The binder covers a largely hydrophobic surface on an mRNA interferase from the Terrabacteria group. At this site, a loop bearing leucine, proline and tyrosine lies beside a helix that presents arginine, phenylalanine and isoleucine. The binder is an antibody Fv, and its VH and VL chains are numbered sequentially, not by an antibody scheme. The structures and binding effects described here are plausible, but all are computed and none is measured.

Target sequence: MTERSLRPWQVWWVDFNPRIGHEQAGLRPAVVISTAFECALPNGLTIVVPCTNTDRSLPYQPRLGSLNQPTFAMCDHVKSISQQRLRRRHSARITPEEIDRIKFALRGIIDIN

Starting design: VH: QVQLVQSGAEVKKPGSSVKVSCKASGGSVSKQLLSWVRQAPGQGLEWMGWIFHFLEAKNYAQKFQGRVIITADESSNTAYMELNSLKSEDTAVYYCAKLDPVVQLDGGIKLVYFINIWGQGTMVTVSS VL: DIVLTQTPLSLPVSLGDQASISCRSSQSLQLGEGINGLHWYLQKPGQSPKLLIYKATDRASGVPDRFSGSGSGTDFTLKISRVEAEDLGVYFCSQVDQSLIITFGAGTKLELK

Modelled complex:
């Protein structure tokens, strides 16, 4: 059931626990950057770029204007997570331009062509 | 490999504005983190602001907030710094400069920024 | 803003001397274990500044090994083991903080006696 719901460039509300006794109790948005092939694998993992609502004015944290509130994609915090941490899909759709900015930012951090 | 070439010297009156250009070669201006730094005669360096046009990010030093406008034009591959309400203390050489990150790993990803490439500078003289 | 204090402001030398320039920061520039965001520039007369050392200790491409940087946290040193005529000019330390605010030391003029 769940494999067909996960697609690249979707935004999900994600639980980044375990954190010990911290004020960040709620879910945070994250952009799925795994390929369609990886999203369909039965290993239960996905690669995401976490988001923050804090504007640090940093180039490698580009703004996602398509979300309902100020949101910044923290490309410098890219990580692999369990798909079980994906609690619910965010209603927003990021634009092709925002996708291109995230890809560009990631290429500036990760040694890929 | 990016090279930065700036516009020529300018003489301005107090109260006017100046717009210094910085043309990139060997890369797109919009895909560089470009900073503006000035140096008054015989004095040190002072950061004014930076732009990363493609990533839609910019920031200005608090001292220049409200007086400086930094932009980039992809079609001409040129960045601009405009300084308004000029005063005699704005007499300086103005540099555009490329900030580069180096990626460091320390329990995560750390980006350490430094100015790697400088333009040749543009002398702006403000006198009555 | 982070204040960088350079000493001395003027350093007269003879060719072949060892030279030592200090930069002290108002706040720690340590970004991680062994990672310090302090950089050194040389501005020769009539020229724009040029990068010498980044991350406190790393020489930029083409910089001779007679230049060495050391220090951590708040205290940093640039050393020139044998001063040559081409080394004369003004040396600046600089830092870029986590918000990408850039500050510079006042400069140290290395000049012949």
């Amino acid at each position: 059931m769940t494999e067909r719901s996960l697609r690249p460039w979707q935004v999900w509300w994600v639980d980044f626990n375990p954190r010990i006794g911290h004020e960040q109790a709620g879910l945070r948005p994250a952009v799925v950057i795994s390929t369609a092939f990886e999203c369909a694998l039965p290993n239960g993992l996905t690669i995401v770029v976490p988001c923050t609502n804090t504007d640090r004015s940093l180039p490698y944290q580009p703004r996602l204007g398509s979300l309902n509130q100020p949101t910044f994609a923290m490309c410098d915090h890219v990580k692999s997570i369990s798909q079980q941490r994906l609690r619910r899909r965010h209603s927003a759709r990021i634009t092709p331009e925002e996708i291109d900015r995230i890809k560009f930012a990631l290429r500036g951090i990760i040694d890929i062509n | 490999q990016v090279q930065l070439v700036q516009s020529g010297a300018e003489v301005k009156k107090p109260g006017s504005s100046v717009k210094v250009s910085c043309k990139a070669s060997g890369g797109s201006v919009s895909k560089q983190l470009l900073s503006w730094v000035r140096q008054a005669p015989g004095q040190g360096l002072e950061w004014m602001g930076w732009i990363f046009h493609f990533l839609e990010a910019k920031n200005y030093a608090q001292k220049f907030q409200g007086r400086v406008i930094i932009t980039a034009d992809e079609s001409s591959n040129t960045a601009y710094m405009e300084l308004n309400s000029l005063k005699s203390e704005d007499t300086a050489v103005y540099y555009c400069a490329k900030l580069d990150p180096v990626v460091q790993l320390d329990g995560g990803i750390k980006l350490v920024y430094f100015i790697n490439i400088w333009g040749q500078g543009t002398m702006v003289t403000v006198s009555s | 803003d982070i204040v960088l204090t350079q000493t001395p402001l003027s350093l007269p030398v003879s060719l072949g001397d060892q030279a030592s320039i200090s930069c002290r920061s108002s706040q720690s520039l340590q970004l991680g274990e062994g990672i310090n965001g302090l950089h050194w520039y040389l501005q020769k007369p009539g020229q724009s500044p040029k990068l010498l050392i980044y991350k406190a200790t790393d020489r930029a491409s083409g910089v001779p090994d007679r230049f060495s940087g050391s220090g951590s946290g708040t205290d940093f040193t640039l050393k020139i083991s044998r001063v040559e005529a081409e080394d004369l000019g003004v040396y600046f330390c600089s830092q870029v903080d986590q918000s990408l605010i850039i500050t510079f030391g006042a400069g140290t003029k290395l000049e012949l006696k």

At the start, CDR-H2 spans target P59, R101 and F104, with VH E56 forming a salt bridge to the arginine. CDR-H1 also reaches target F104, CDR-H3 meets target Y60 and I109, and CDR-L3 rests on target L58 and P59. Each design is made from, and compared with, the best one so far, called the working design.

## Design 1: VH K31F and F52R

VH K31F replaces a CDR-H1 lysine lying against target F104, and VH F52R replaces a CDR-H2 phenylalanine touching target P59 and F104. Against the target, the pair makes for a far worse predicted binder and is dropped. The variant cannot be placed reliably on the target. Putting a charge between two nonpolar rings is probably costly, but the substitutions are not separated here.

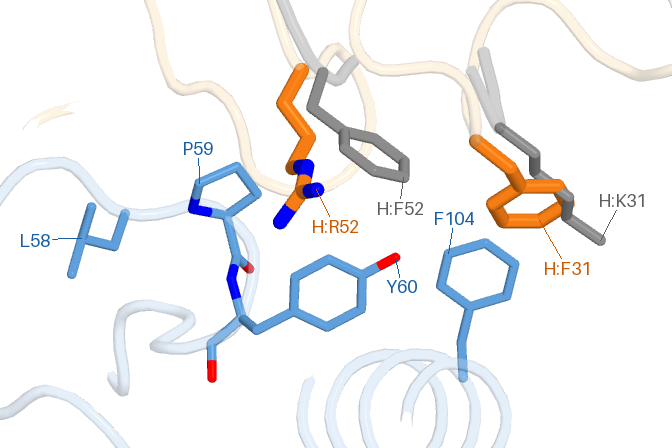
VH F52R and K31F, overlaid on the earlier design's pose near target L58, P59, Y60 and F104, with old side chains gray, new ones orange and target residues blue. Each close-up shows one of several predicted models, with close polar atoms joined by dashes; the text goes by what most predictions agree on, which may be fewer bonds.

## Design 2: VL G37I and I101R

VL G37I in CDR-L1 and VL I101R in CDR-L3 change residues that have no lasting contact with the target. Next to the working design, this variant is predicted to bind better, and both substitutions are carried forward. Neither new residue engages the target consistently, so the contacts do not explain the gain or show which substitution supplies it.

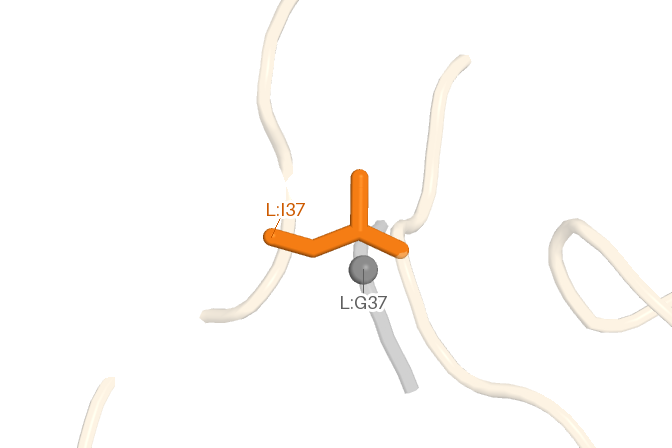
VL G37I, with no target residue near enough to draw.

## Design 3: VH G107W

VH G107W puts a large aromatic side chain on a CDR-H3 position that makes no regular target contact. In this variant, the modelled association with the target is weaker than in the working design, so glycine stays. The tryptophan finds no stable partner on the target. The loop may need glycine's small size or backbone freedom.

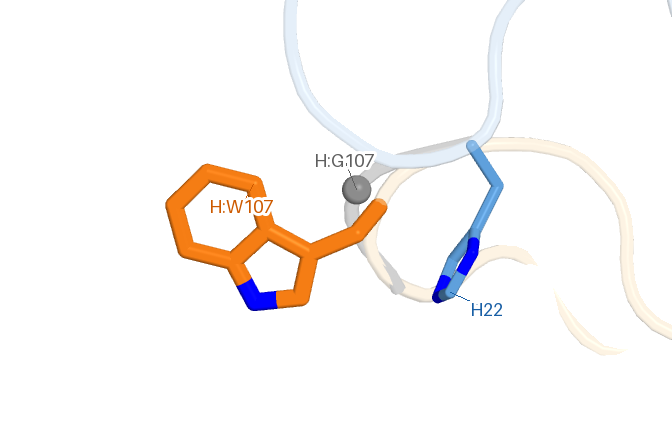
VH G107W, shown with target H22.

## Design 4: VH I109F

VH I109F enlarges a CDR-H3 isoleucine that sits against the target's own I109. Introduced into the working design, it produces a large loss in predicted binding and is discarded. The phenylalanine still meets target I109 and also reaches target V78, so wider contact need not mean a better fit. The flat ring may suit this spot less well than a branched aliphatic chain.

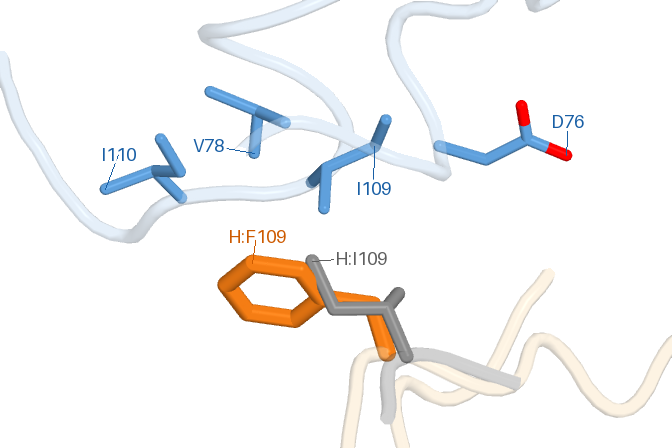
VH I109F, shown with target D76, V78, I109 and I110.

## Design 5: VH G107Q

VH G107Q places a polar side chain at the CDR-H3 glycine that has no persistent target contact. The substitution makes for a worse binder in the prediction and is not kept. Glutamine likewise forms no lasting contact. Since two very different side chains both cost something here, the loss of glycine itself is the likelier cause, perhaps through a change in loop shape.

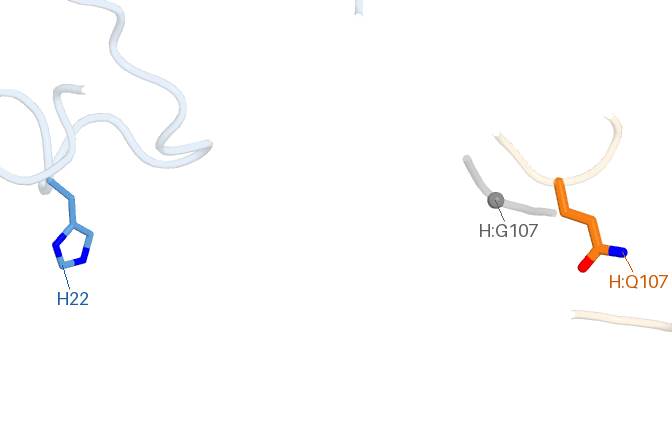
VH G107Q, shown with target H22.

## Design 6: VH Y113K

VH Y113K replaces a CDR-H3 tyrosine that lies against target Y60. Next to the working design, the variant is expected to bind far worse, and tyrosine is retained. No dependable bound arrangement emerges. A flexible, charged lysine probably cannot supply the broad surface that one aromatic ring offers another.

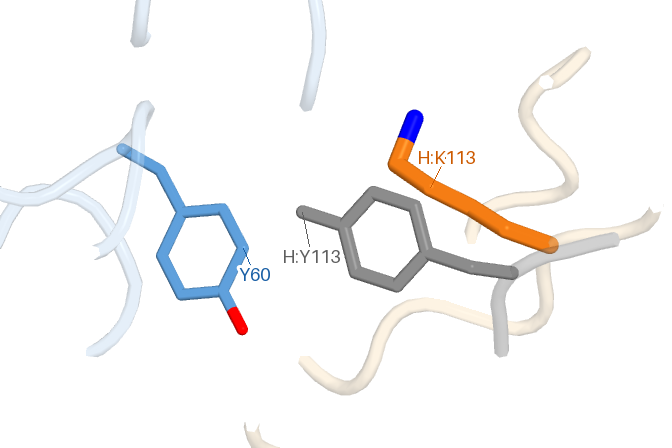
VH Y113K, shown with target Y60.

## Design 7: VL L100I

VL L100I exchanges the CDR-L3 leucine on target L58 and P59 for its isomer. In this variant, computed binding is stronger than in the working design, and the substitution is adopted. Isoleucine keeps the same partners, while elsewhere VH I109 gains contact with target D76. Branching closer to the backbone may adjust how the Fv sits while preserving the hydrophobic match.

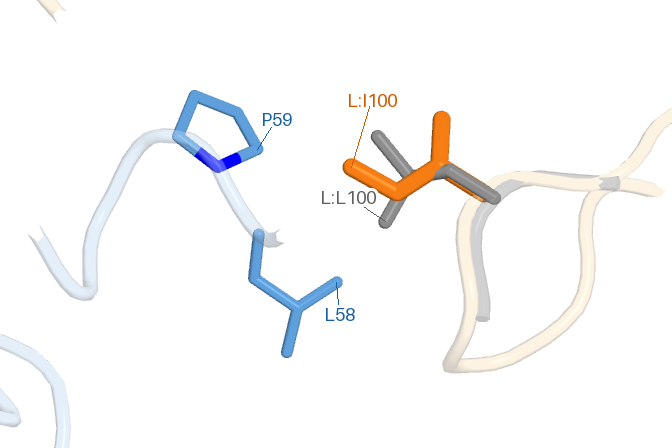
VL L100I, shown with target L58 and P59.

## Design 8: VH K31Y

VH K31Y changes the lysine beside target F104, this time alone. Introduced into the working design, it produces a steep drop in predicted binding and is set aside. The model gives no trustworthy placement for the variant. Lysine's slender hydrocarbon stem may fit against the target ring where a bulky aromatic group cannot, which would also be consistent with design 1.

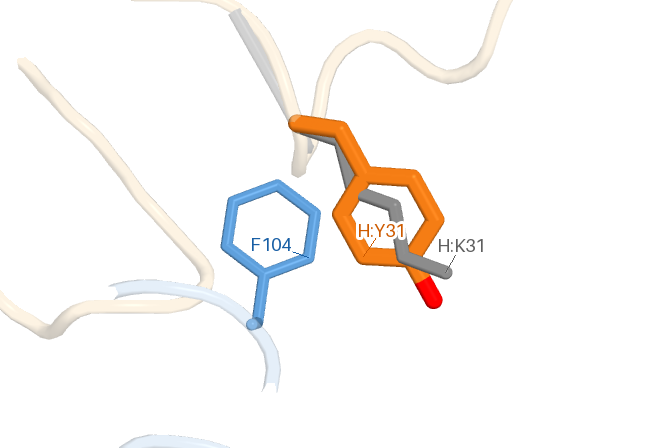
VH K31Y, shown with target F104.

## Design 9: VH L55Y and I109F

VH L55Y alters a CDR-H2 leucine now nestled among target P59, Y60, R101 and F104, while VH I109F alters the isoleucine touching target D76 and I109. Together they make for a much poorer predicted binder, and neither is kept. The binding geometry becomes uncertain. Tyrosine may crowd the leucine's niche, but VH I109F is already damaging alone in design 4, so the share due to VH L55Y is unknown.

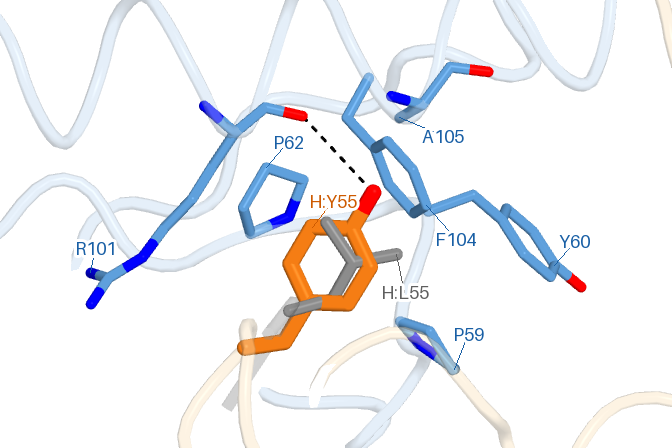
VH L55Y, shown with target P59, Y60, P62, R101, F104 and A105.

## Design 10: VH L55I and VL I100W

VH L55I reshapes the same leucine between the target's loop and helix, and VL I100W enlarges the residue on target L58 and P59. Next to the working design, the variant is modelled to bind far worse and is dropped. Its position on the target is unresolved. Either altered branching in VH or added bulk in VL could spoil a close fit, and neither is tested alone.

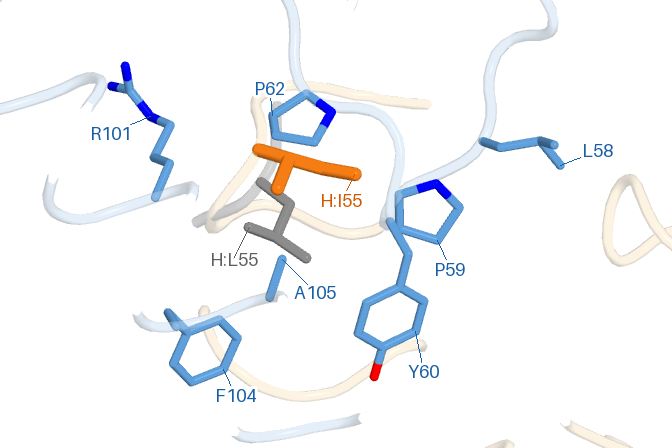
VH L55I, overlaid on the earlier design's pose, with target residues including P59, Y60, R101 and F104.

## Design 11: VH N59Q

VH N59Q lengthens a CDR-H2 asparagine that has no sustained target contact. In this variant, predicted binding is about as strong as in the working design, which remains unchanged. The glutamine reaches far enough to hydrogen-bond to the backbone of target S57. That bond may only repay the cost of displacing water and ordering a longer side chain.

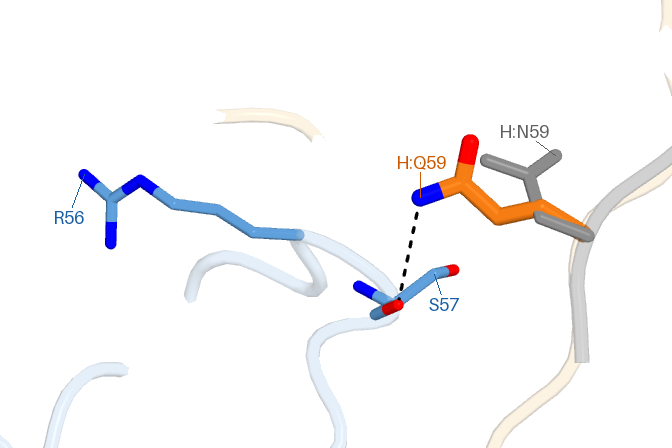
VH N59Q, shown with target R56 and S57.

## Design 12: VH D106N and Y113S

VH D106N neutralizes a CDR-H3 aspartate with no regular target partner, and VH Y113S removes the ring that meets target Y60. Introduced into the working design, they produce a large loss in computed binding and are discarded. Neither new residue holds a contact with the target. The missing tyrosine is the likelier cause given design 6, although a contribution from VH D106N cannot be excluded.

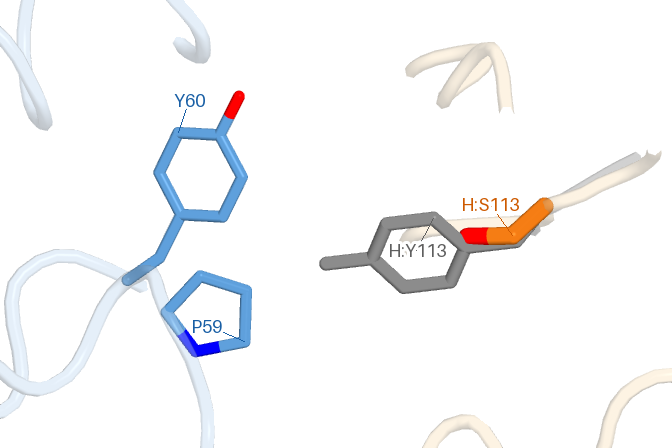
VH Y113S, shown with target P59 and Y60.

## Design 13: VH Y113I

VH Y113I swaps the same partner of target Y60 for an aliphatic residue. Against the target, this makes for a far worse predicted binder, so tyrosine again stays. Isoleucine does not maintain contact with the target, and VH I109 also loses touch with target D76. Hydrophobicity alone appears insufficient: the lysine, serine and isoleucine variants together suggest a need for tyrosine's reach and flat ring.

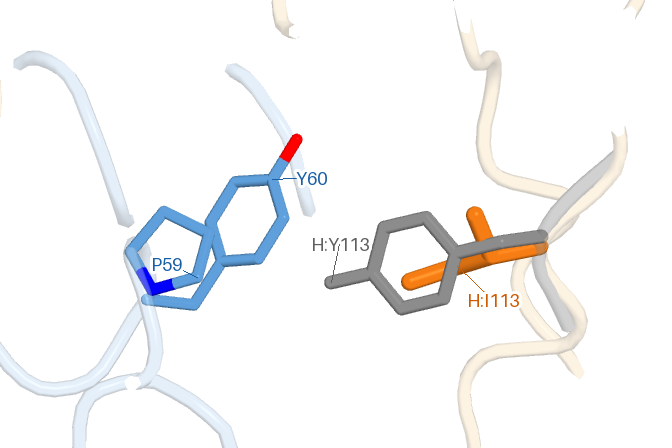
VH Y113I, shown with target P59 and Y60.

## Design 14: VH F54E

VH F54E replaces a CDR-H2 phenylalanine that lies against target R101 and F104 and makes a backbone hydrogen bond to that arginine. Next to the working design, the variant is predicted to bind much more weakly and is not kept. No reliable complex is obtained. Although glutamate could in principle pair with arginine, it gives up the ring's nonpolar surface and may be repelled by nearby target D100.

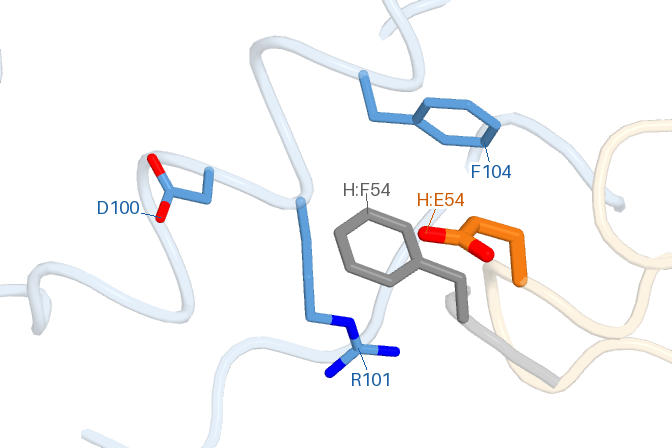
VH F54E, shown with target D100, R101 and F104.

## Design 15: VH P101L

VH P101L replaces a CDR-H3 proline in contact with target Y60. In this variant, the modelled association is stronger than in the working design, and the substitution is carried forward. Leucine still meets target Y60, and VH L111 gains contact with target D76. Leucine may cover the tyrosine better, or releasing proline's backbone constraint may let the loop settle closer.

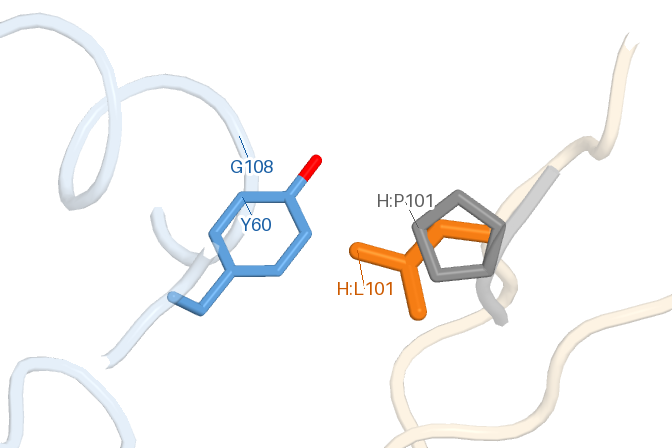
VH P101L, shown with target Y60 and G108.

## Design 16: VL S99A

VL S99A removes the hydroxyl from a CDR-L3 serine that only grazes target L58. Introduced into the working design, it produces essentially no net change in predicted binding, and serine is retained. Alanine brushes the same residue just as lightly, suggesting that the hydroxyl contributes little at this edge of the interface.

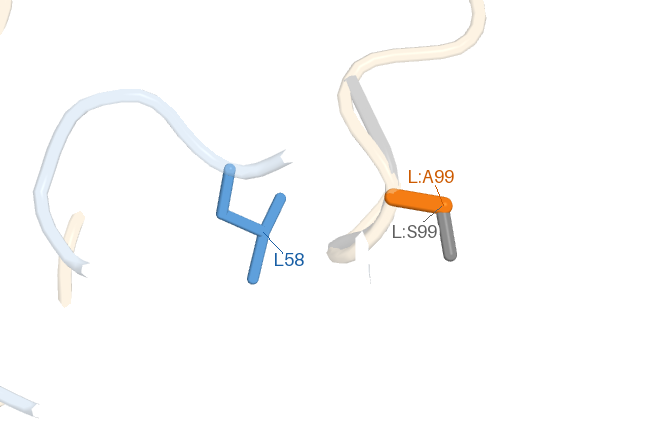
VL S99A, shown with target L58.

## The final design and what the predictions favor

The best design overall is design 15, which carries VH P101L together with VL G37I, L100I and I101R. It is predicted to bind far better than the starting design, and its interface is modelled with confidence.

Final design: VH: QVQLVQSGAEVKKPGSSVKVSCKASGGSVSKQLLSWVRQAPGQGLEWMGWIFHFLEAKNYAQKFQGRVIITADESSNTAYMELNSLKSEDTAVYYCAKLDLVVQLDGGIKLVYFINIWGQGTMVTVSS VL: DIVLTQTPLSLPVSLGDQASISCRSSQSLQLGEGINILHWYLQKPGQSPKLLIYKATDRASGVPDRFSGSGSGTDFTLKISRVEAEDLGVYFCSQVDQSIRITFGAGTKLELK

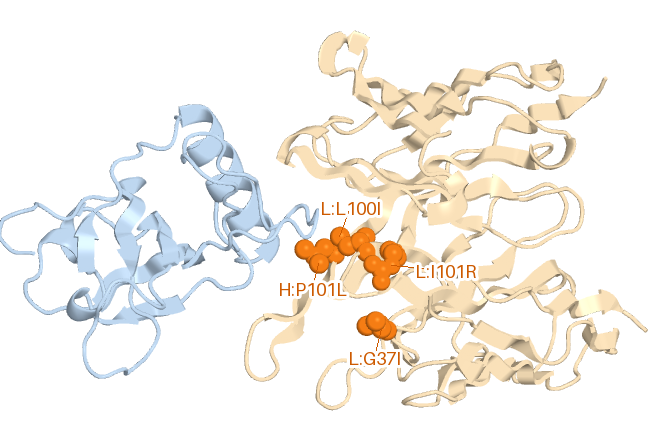
The whole final complex, with the target pale blue, the binder pale orange and side chains that differ from the start as orange spheres.

The predictions favor a binder that covers the target's loop and helix with closely fitted nonpolar side chains. In CDR-H2, aromatic VH F52 and aliphatic VH L55 bridge target P59 and F104, with VH W50 and A57 also touching the proline. The ring of VH F54 lies along target R101 and F104, and slender VH K31 flanks the latter. The salt bridge from VH E56 to target R101 persists, although its value is untested.

Around target Y60, the favored residues are tyrosine at VH 113 and leucine over proline at VH 101, with VH L111 alongside. Branched aliphatic VH V103 and I109 cover target I109, and isoleucine at VL 100 suits target L58 and P59. Away from direct contact, the predictions prefer glycine at VH 107 and the VL I37 and R101 pair.

The predictions argue against aromatic rings at VH 31 or 109, an acid at VH 54, and loss of the ring at VH 113. Arginine at VH 52, changes to VH L55 and tryptophan at VL 100 are also suspect, though each appears only alongside another substitution. An added contact or hydrogen bond does not ensure stronger predicted binding, and the gains at contacting positions come from modest reshaping of side chains that are already nonpolar.